Engineer: What is the target, and where does the binder sit on it? These are the two starting sequences.

Target: MTVFIEKTLEGLKELLDERGQMKILGKEGTLNEVECQFFARATDQEITEFEKKLNVTLPEDYRVFLKTHNGARIYDVMIYGSNVGGGLHILSLKEIYESMQTIALLKPTFIPVAHLLDGCYLLIDKTKASTDPNYLWLLNQTEYEFLNLNFELFVDRYIVSQGANFWKWNLYSAENYYRTN
Starting binder: GEEEKEEKKEILNNYFERAERWLEEKKYGDLRNLLIIIYLSMKKWAKYFDEEEKEKFEKRFKKVFEKYKKQ

This is the structural model for those sequences.
Amino acid sequence: MTVFIEKTLEGLKELLDERGQMKILGKEGTLNEVECQFFARATDQEITEFEKKLNVTLPEDYRVFLKTHNGARIYDVMIYGSNVGGGLHILSLKEIYESMQTIALLKPTFIPVAHLLDGCYLLIDKTKASTDPNYLWLLNQTEYEFLNLNFELFVDRYIVSQGANFWKWNLYSAENYYRTN
Amino acid sequence: GEEEKEEKKEILNNYFERAERWLEEKKYGDLRNLLIIIYLSMKKWAKYFDEEEKEKFEKRFKKVFEKYKKQ
């Protein structure tokens, strides 16, 4: 399997200024100022200990991400010069452990690896992680939605769409729009 | 049109009422997310509002946001 997450991250980083900021085009043509942050890589030992604790073999694309950055924030909203969050928050390994303790009624087969505006979590399905390239789910409040995507595709599409909810587009949004219009 | 403008104003007013209530109730996590939504909605829907309406919304937003930041 060819992993491209590093190229995706390099492309995004080239668009940032020295403060890690850029402007993205929102719906209706507005320009929104955003900030991205990329944290230090996880060590091989940290990843191995994580896999042992959770009894999982992490998908290769996500493992490559962790070896590059142990967490990231992509397209956090800037309001009057303050980072308010609201972008894609890719959780560090420590933040994953914390989220697993705080998400009510989280099914034990899921590992939360990112957080989005509106309280949504991106989940790795442990039962698919070593056998299926399409292992991602979304938790929206209490509802689980299979995304039929892997981590690097999700991140790439989130970046290319400049933070839109592209997963609704890919599953049913375009078809439903044309069928109802 | 006029129908769309009034719809957007009603939505924003409801958002602001909720934000102001959540500020009083100290629900800062929920408030943060709502403030982001309000801010982006004000920018997205600015084309529906005249200058007086935009200034009124912006003033109301700044008041809530500054109080939120002090927490």

Analyst: The target is an SMI1/KNR4 family protein from Bacillus, and the sequence may be one domain of it. The binder is a 71-residue minibinder made of helices. Everything said here about structure or binding is presumably a reasonable guess from a structure prediction model; none of it is a laboratory measurement.

The site is mostly the target's strands, with a greasy centre of Val77, Ile79, Val84 and Leu117. Around it lie the loop residues Glu28, Tyr80 and Asp118 and the polar strand residues Asn32 and Ser82. The binder's helix 2 covers much of this: its Ile36 and Tyr39 sit on the greasy centre, Asn33 touches Leu117, Lys43 hydrogen-bonds to Asn32 and to the backbone of Leu31, and Lys47 pairs with Glu28. Helix 3 adds Phe61, Lys62 and Phe65 around Tyr80.

Engineer: Start near the end of helix 3. What does p.Lys69His do?

Analyst: It is predicted to be neutral, so the starting design remains the incumbent. Lys69 makes only slight contact with the target's Ser82, while His69 forms a hydrogen bond to it. One added polar contact at this spot seems to be worth little, perhaps because lysine loses little by staying in water.

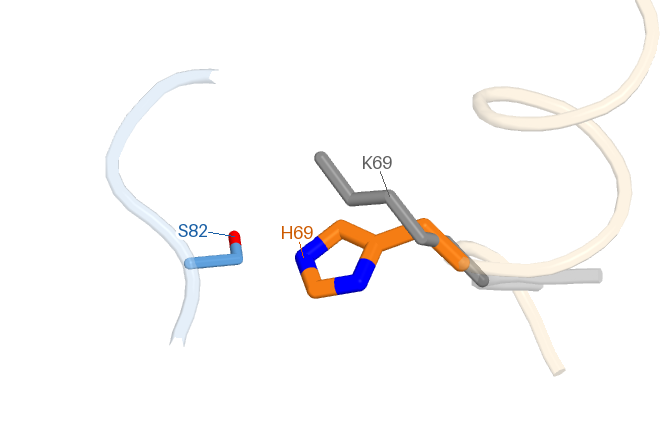
Close-up of p.Lys69His, with the old side chain in gray, the new one in orange and the target's Ser82 in blue. Dashes in these pictures mark polar contacts in a single prediction; only those that persist from model to model count as bonds in the text.

Engineer: On helix 2, what about p.Asn33Asp?

Analyst: This variant ranks higher in the predictions and becomes the incumbent. Asn33 rests against the target's Leu117, and Asp33 does the same. The contacts don't explain the gain: the new negative charge lies near the target's Asp118, which should repel it, and the binder's Arg32 loses its hydrogen bond to the backbone of Val84.

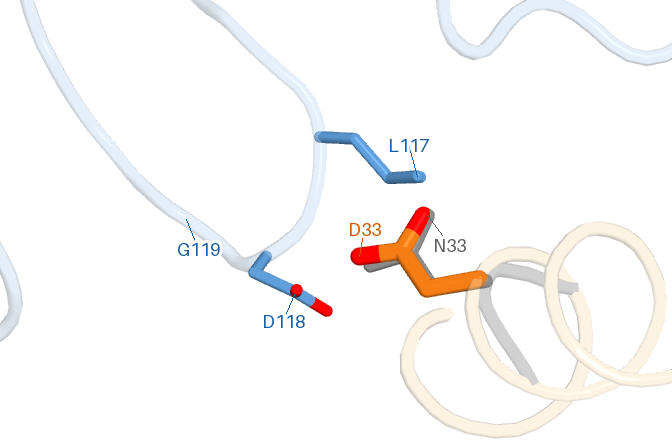
Close-up of p.Asn33Asp, with the target's Leu117, Asp118 and Gly119.

Engineer: Further along the same helix, p.Lys43Met?

Analyst: The substitution is predicted to be deleterious, and the incumbent is unchanged. Lys43 hydrogen-bonds to the target's Asn32 and to the backbone of Leu31. Met43 has a similar length but cannot make those bonds, and it lies against Thr30 instead. The likely reason is that a greasy side chain leaves polar partners unsatisfied here.

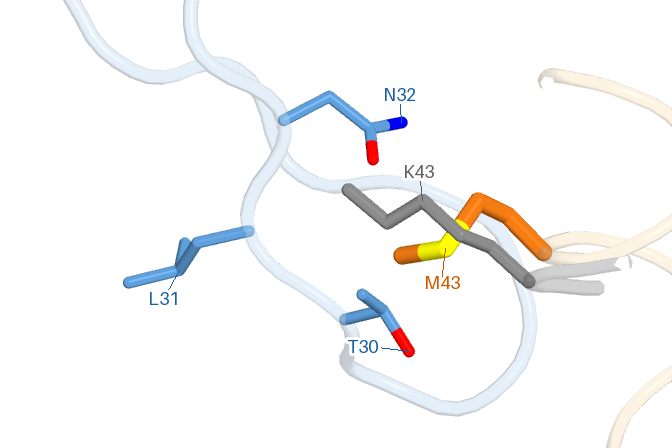
Close-up of p.Lys43Met, with the target's Thr30, Leu31 and Asn32.

Engineer: And p.Lys47Arg, one turn on?

Analyst: Predicted to be harmless, with no real change in rank, so the incumbent stays. Lys47 forms a salt bridge with the target's Glu28, and Arg47 forms one too. Both side chains are long and positively charged, which probably makes them interchangeable here.

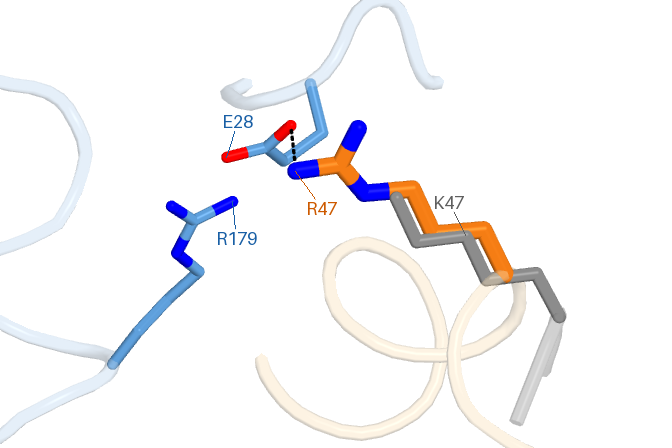
Close-up of p.Lys47Arg, with the target's Glu28 and Arg179.

Engineer: Now the middle of helix 2: p.Ile36Glu.

Analyst: That variant is predicted to be strongly deleterious, and the incumbent holds. Ile36 sits against Val77 and Val84 of the target. Glu36 still touches Val77, but the whole pose shifts, and the binder's Lys43 and Lys47 lose their bonds to Asn32 and Glu28. Phe65 and Tyr39 pick up contacts with Ser82 and Tyr80, without rescuing the ranking. A charge placed among greasy side chains is the probable cause.

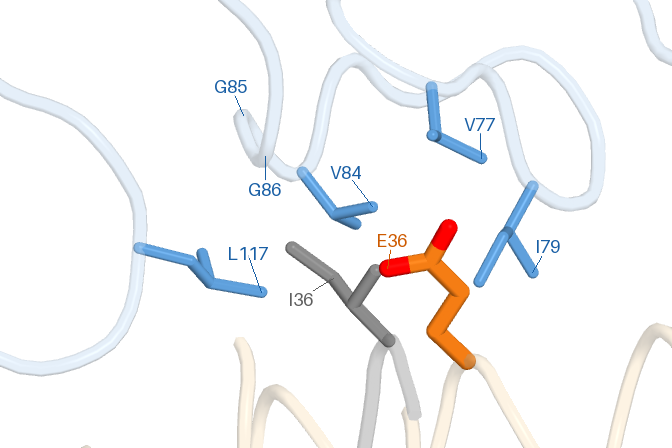
Close-up of p.Ile36Glu, with the target's Val77, Ile79, Val84, Gly85, Gly86 and Leu117.

Engineer: Is a milder trim such as p.Leu40Val tolerated?

Analyst: No, it ranks far lower in the predictions, and the incumbent is kept. Leu40 only grazes the target's Asn32, and the shorter Val40 has no lasting contact with the target. Losing so light a touch hardly accounts for so large a drop, so the contacts leave this result mostly unexplained.

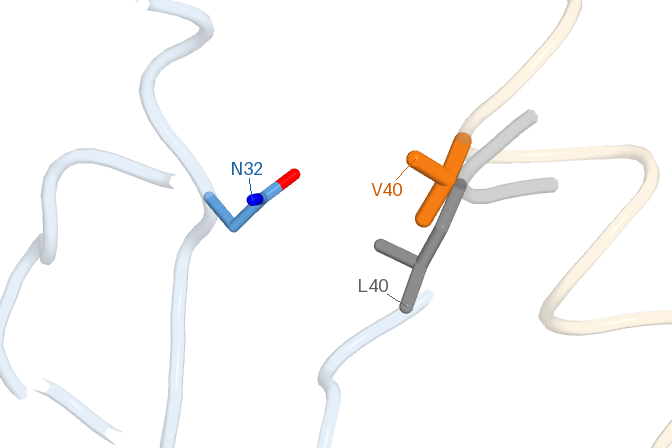
Close-up of p.Leu40Val, with the target's Asn32.

Engineer: Take Tyr39 next. What does p.Tyr39Phe do?

Analyst: It comes out neutral in the predictions, and the incumbent stays. Tyr39 lies against the target's Ile79, and Phe39 does the same. The two differ only by a hydroxyl group, which therefore seems to matter little; the ring is what they share.

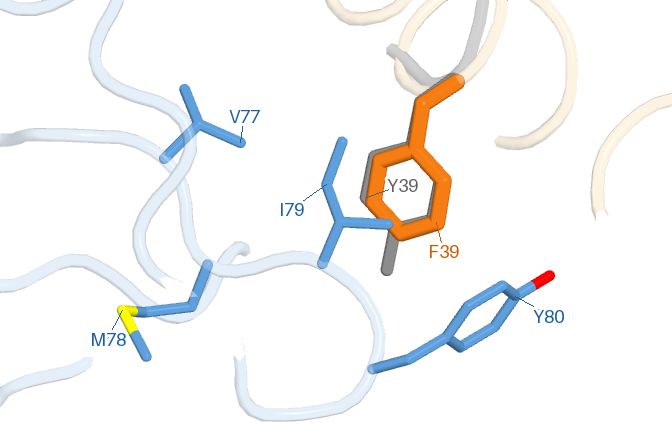
Close-up of p.Tyr39Phe, with the target's Val77, Met78, Ile79 and Tyr80.

Engineer: Back to position 33, which is now aspartate. What about p.Asp33Leu?

Analyst: Predicted to be strongly deleterious, so Asp33 remains in the incumbent. Leu33 keeps the contact with the target's Leu117 and removes the like charge near Asp118. Yet the binder's Arg32 comes away from Val84 and its Ile36 from Val77, although Arg32 regains its hydrogen bond to the Val84 backbone. A bulkier, greasy side chain may disturb how its neighbours settle.

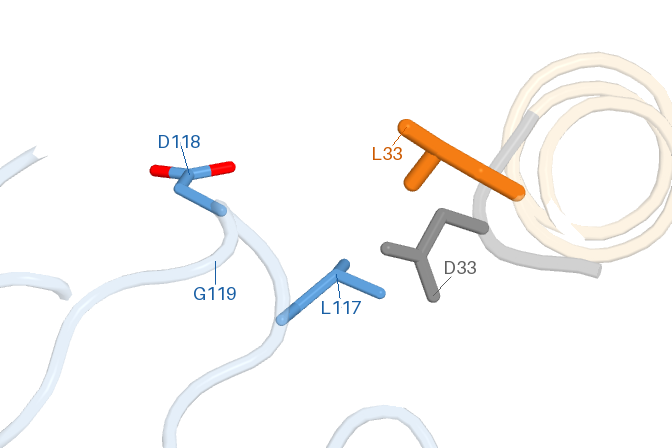
Close-up of p.Asp33Leu, with the target's Leu117, Asp118 and Gly119.

Engineer: At position 39 again, p.Tyr39Ile?

Analyst: The prediction is strongly harmful, and the incumbent is unchanged. Tyr39 rests on the target's Ile79, whereas with Ile39 the model no longer settles on a reliable placement of the binder, so individual contacts can't be read. Isoleucine is greasy but has no ring, and it covers less surface than tyrosine or phenylalanine.

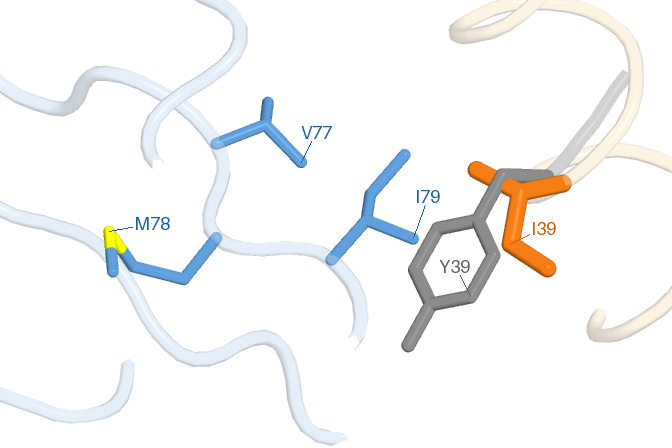
Close-up of p.Tyr39Ile, with the target's Val77, Met78 and Ile79.

Engineer: Then p.Tyr39Lys, with a long, charged side chain?

Analyst: It also ranks far lower in the predictions, and Tyr39 stays in the incumbent. Lys39 still lies along the target's Ile79, so contact alone is not enough. The probable problem is a positive charge where the partner is purely greasy.

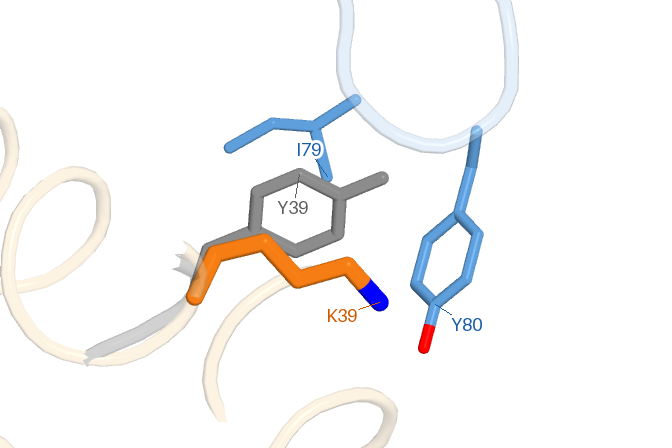
Close-up of p.Tyr39Lys, with the old binder laid onto the new pose and the target's Ile79 and Tyr80.

Engineer: What about p.Ile37Val, also on helix 2?

Analyst: This substitution is predicted to be neutral, and the incumbent doesn't change. Ile37 makes only a light contact with the target's Leu117, and Val37 makes none that lasts. The binder's Arg32 regains its hydrogen bond to the backbone of Val84, again with no visible benefit. Ile37 probably contributes too little for the trim to matter.

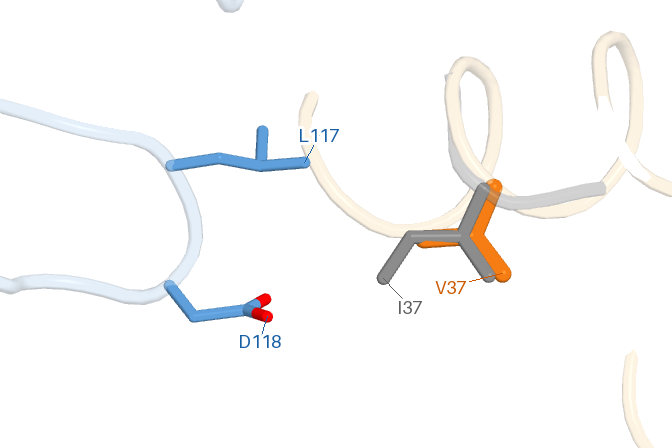
Close-up of p.Ile37Val, with the target's Leu117 and Asp118.

Engineer: And p.Lys44Ala?

Analyst: It is predicted to be beneficial, and the variant becomes the incumbent. Lys44 lies loosely near the target's Lys27, Glu28 and Thr30. Ala44 sits snugly against Lys27 and Glu28, and the binder's Lys47 now also rests against Glu28. A likely reason is size: a small side chain lets the helix surface fit closely here.

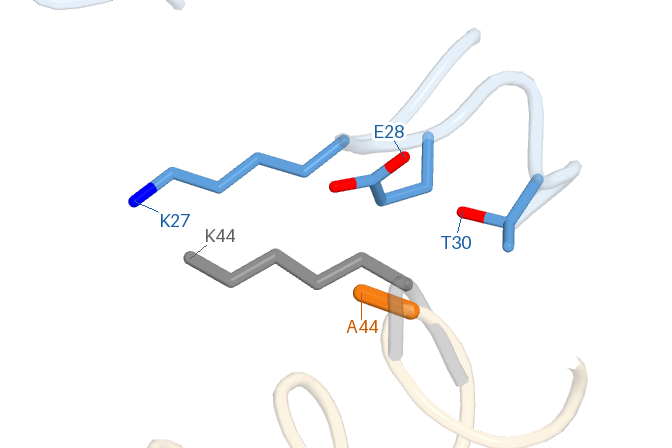
Close-up of p.Lys44Ala, with the target's Lys27, Glu28 and Thr30.

Engineer: Position 37 is still isoleucine. What does p.Ile37His do?

Analyst: The variant ranks higher in the predictions and replaces the incumbent. Ile37 has only a faint contact with the target's Asp118. His37 hydrogen-bonds to Asp118 and also lies against both it and Leu117. The gain plausibly comes from giving a polar, charged residue a polar partner, something neither isoleucine nor valine can offer.

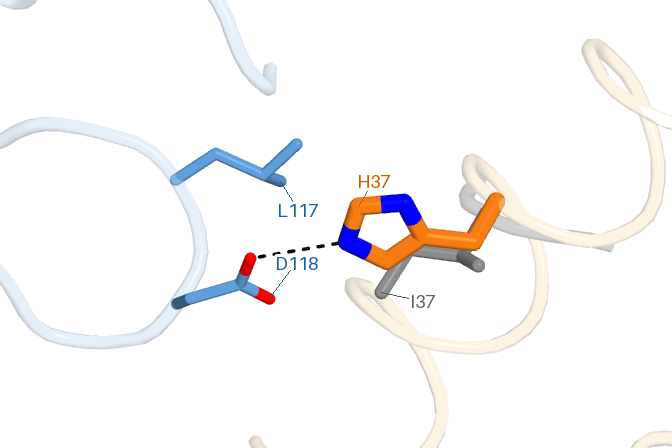
Close-up of p.Ile37His, with the target's Leu117 and Asp118.

Engineer: With that in place, what about p.Asp33Pro?

Analyst: Predicted to be strongly deleterious; the incumbent keeps Asp33. In the present incumbent, Asp33 touches the target's Leu117 and hydrogen-bonds to the backbone of Asp118, despite the like charge nearby. Pro33 keeps only the Leu117 contact, and the binder's Arg32, Ile36 and His37 lose some of their own packing against Val84 and Leu117. Proline fits poorly inside a helix, which probably explains the spread of the damage.

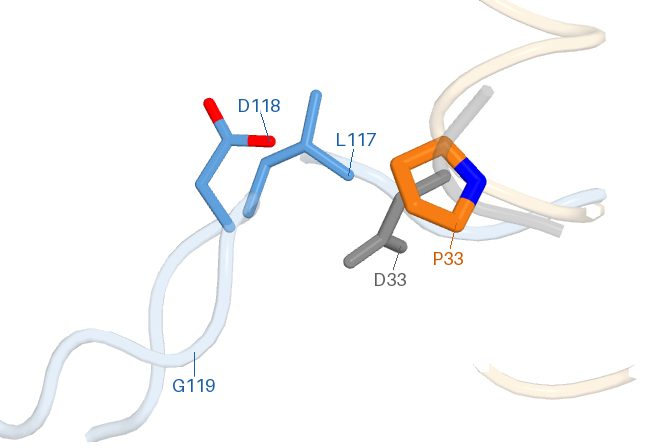
Close-up of p.Asp33Pro, with the target's Leu117, Asp118 and Gly119.

Engineer: On helix 3, p.Lys69Leu?

Analyst: It ranks level with the incumbent in the predictions, so Lys69 stays. In this incumbent Lys69 hydrogen-bonds to the target's Ser82, while Leu69 only brushes against it. As with histidine earlier, gaining or losing that bond hardly moves the prediction, so this edge position appears tolerant.

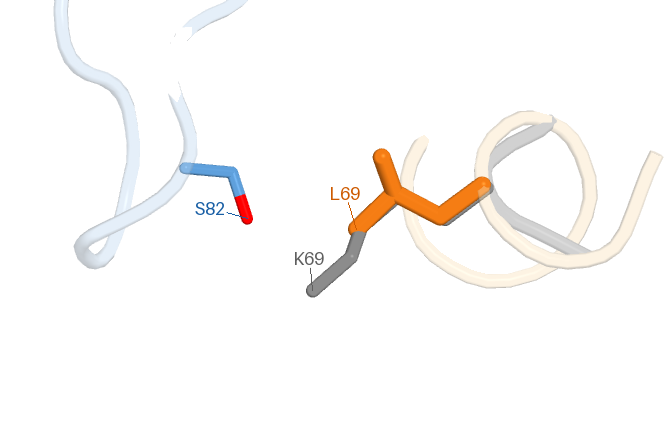
Close-up of p.Lys69Leu, with the old binder laid onto the new pose and the target's Ser82.

Engineer: Helix 1 hasn't come up yet. What does p.Lys9Glu do?

Analyst: It is predicted to be neutral, and the incumbent remains. Neither Lys9 nor Glu9 has a lasting contact with the target, which fits the lack of effect even though the charge is reversed. Elsewhere, the binder's Lys47 loses its packing on Glu28, and its Arg32 comes near the target's Arg73, a like charge.

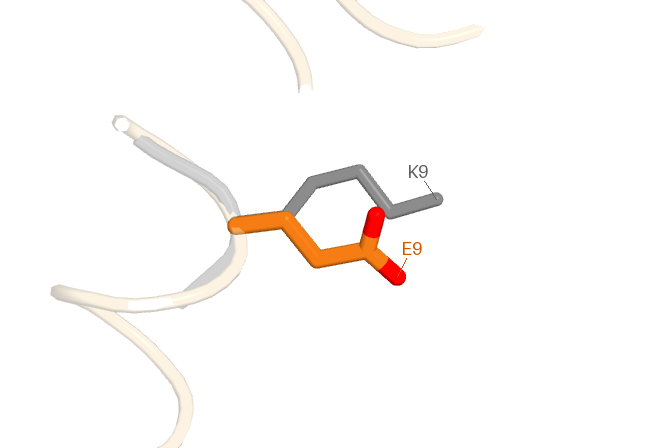
Close-up of p.Lys9Glu, where no target residue is close enough to be drawn.

Engineer: Does p.Tyr39Phe behave differently now that positions 37 and 44 have changed?

Analyst: No, it is again predicted to be harmless but no improvement, and Tyr39 stays in the incumbent. Phe39 keeps the contact with the target's Ile79 and adds one with Tyr80. The hydroxyl seems dispensable in this background too.

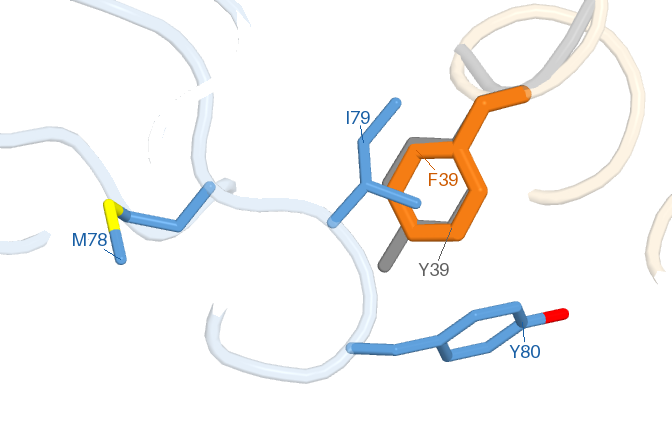
Close-up of p.Tyr39Phe in the later background, with the target's Met78, Ile79 and Tyr80.

Engineer: And p.Phe65Gln on helix 3?

Analyst: The substitution is predicted to be strongly harmful, and the incumbent stands. Phe65 packs against the target's Ile79, Tyr80 and Val84. Gln65 only skims the first two, while Ala44 loses its contact with Glu28 and Lys69 its bond to Ser82. A polar side chain with no ring is probably a poor filler for this greasy spot.

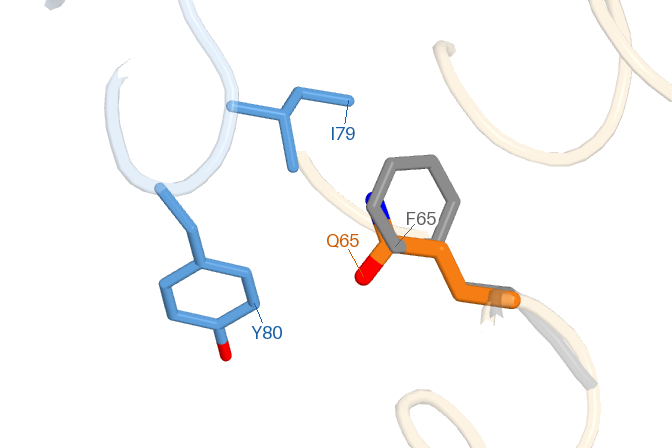
Close-up of p.Phe65Gln, with the old binder laid onto the new pose and the target's Ile79 and Tyr80.

Engineer: Which design stands at the end?

Analyst: The overall best is the variant carrying p.Asn33Asp, p.Lys44Ala and p.Ile37His. It is predicted to rank far higher than the starting design, with a confidently modelled interface. Whether it really binds is unknown.

Final binder: GEEEKEEKKEILNNYFERAERWLEEKKYGDLRDLLIHIYLSMKAWAKYFDEEEKEKFEKRFKKVFEKYKKQ

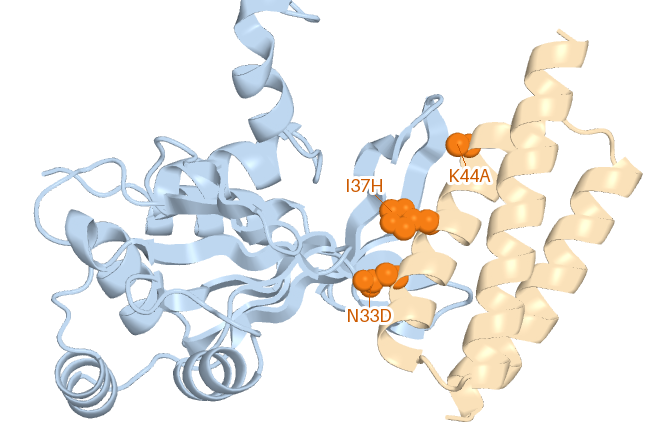
The whole final complex, with the target in pale blue, the binder in pale orange and the side chains that differ from the start as orange spheres.

Engineer: So what does this target want from a binder?

Analyst: The predictions favor a greasy, partly aromatic core. Position 39 needs an aromatic ring over the target's Ile79: tyrosine and phenylalanine serve equally, while isoleucine and lysine fail. Phe65 should stay aromatic as far as the one test shows, and Ile36 should stay greasy, with glutamate there shifting the pose. Leu40 should keep its full size, though the reason is unclear.

Around that core, polar groups need matching partners. Lys43 is favored for its bonds to Asn32 and the Leu31 backbone, and a long positive side chain at 47 suits Glu28, though no uncharged one was tried. Histidine at 37 suits Asp118, and a small alanine at 44 suits the surface by Lys27 and Glu28. At position 33, aspartate is preferred over asparagine, and both over leucine or proline, although its nearness to Asp118 leaves the reason uncertain.

Positions 69 and 9 tolerate the changes tried, so they offer little to gain. The things to avoid are charge or lost bulk in the core, proline within helix 2, and greasy side chains facing polar partners. Counting contacts is not enough either: Lys39 and Leu33 both keep their main contact and still rank far lower in the predictions.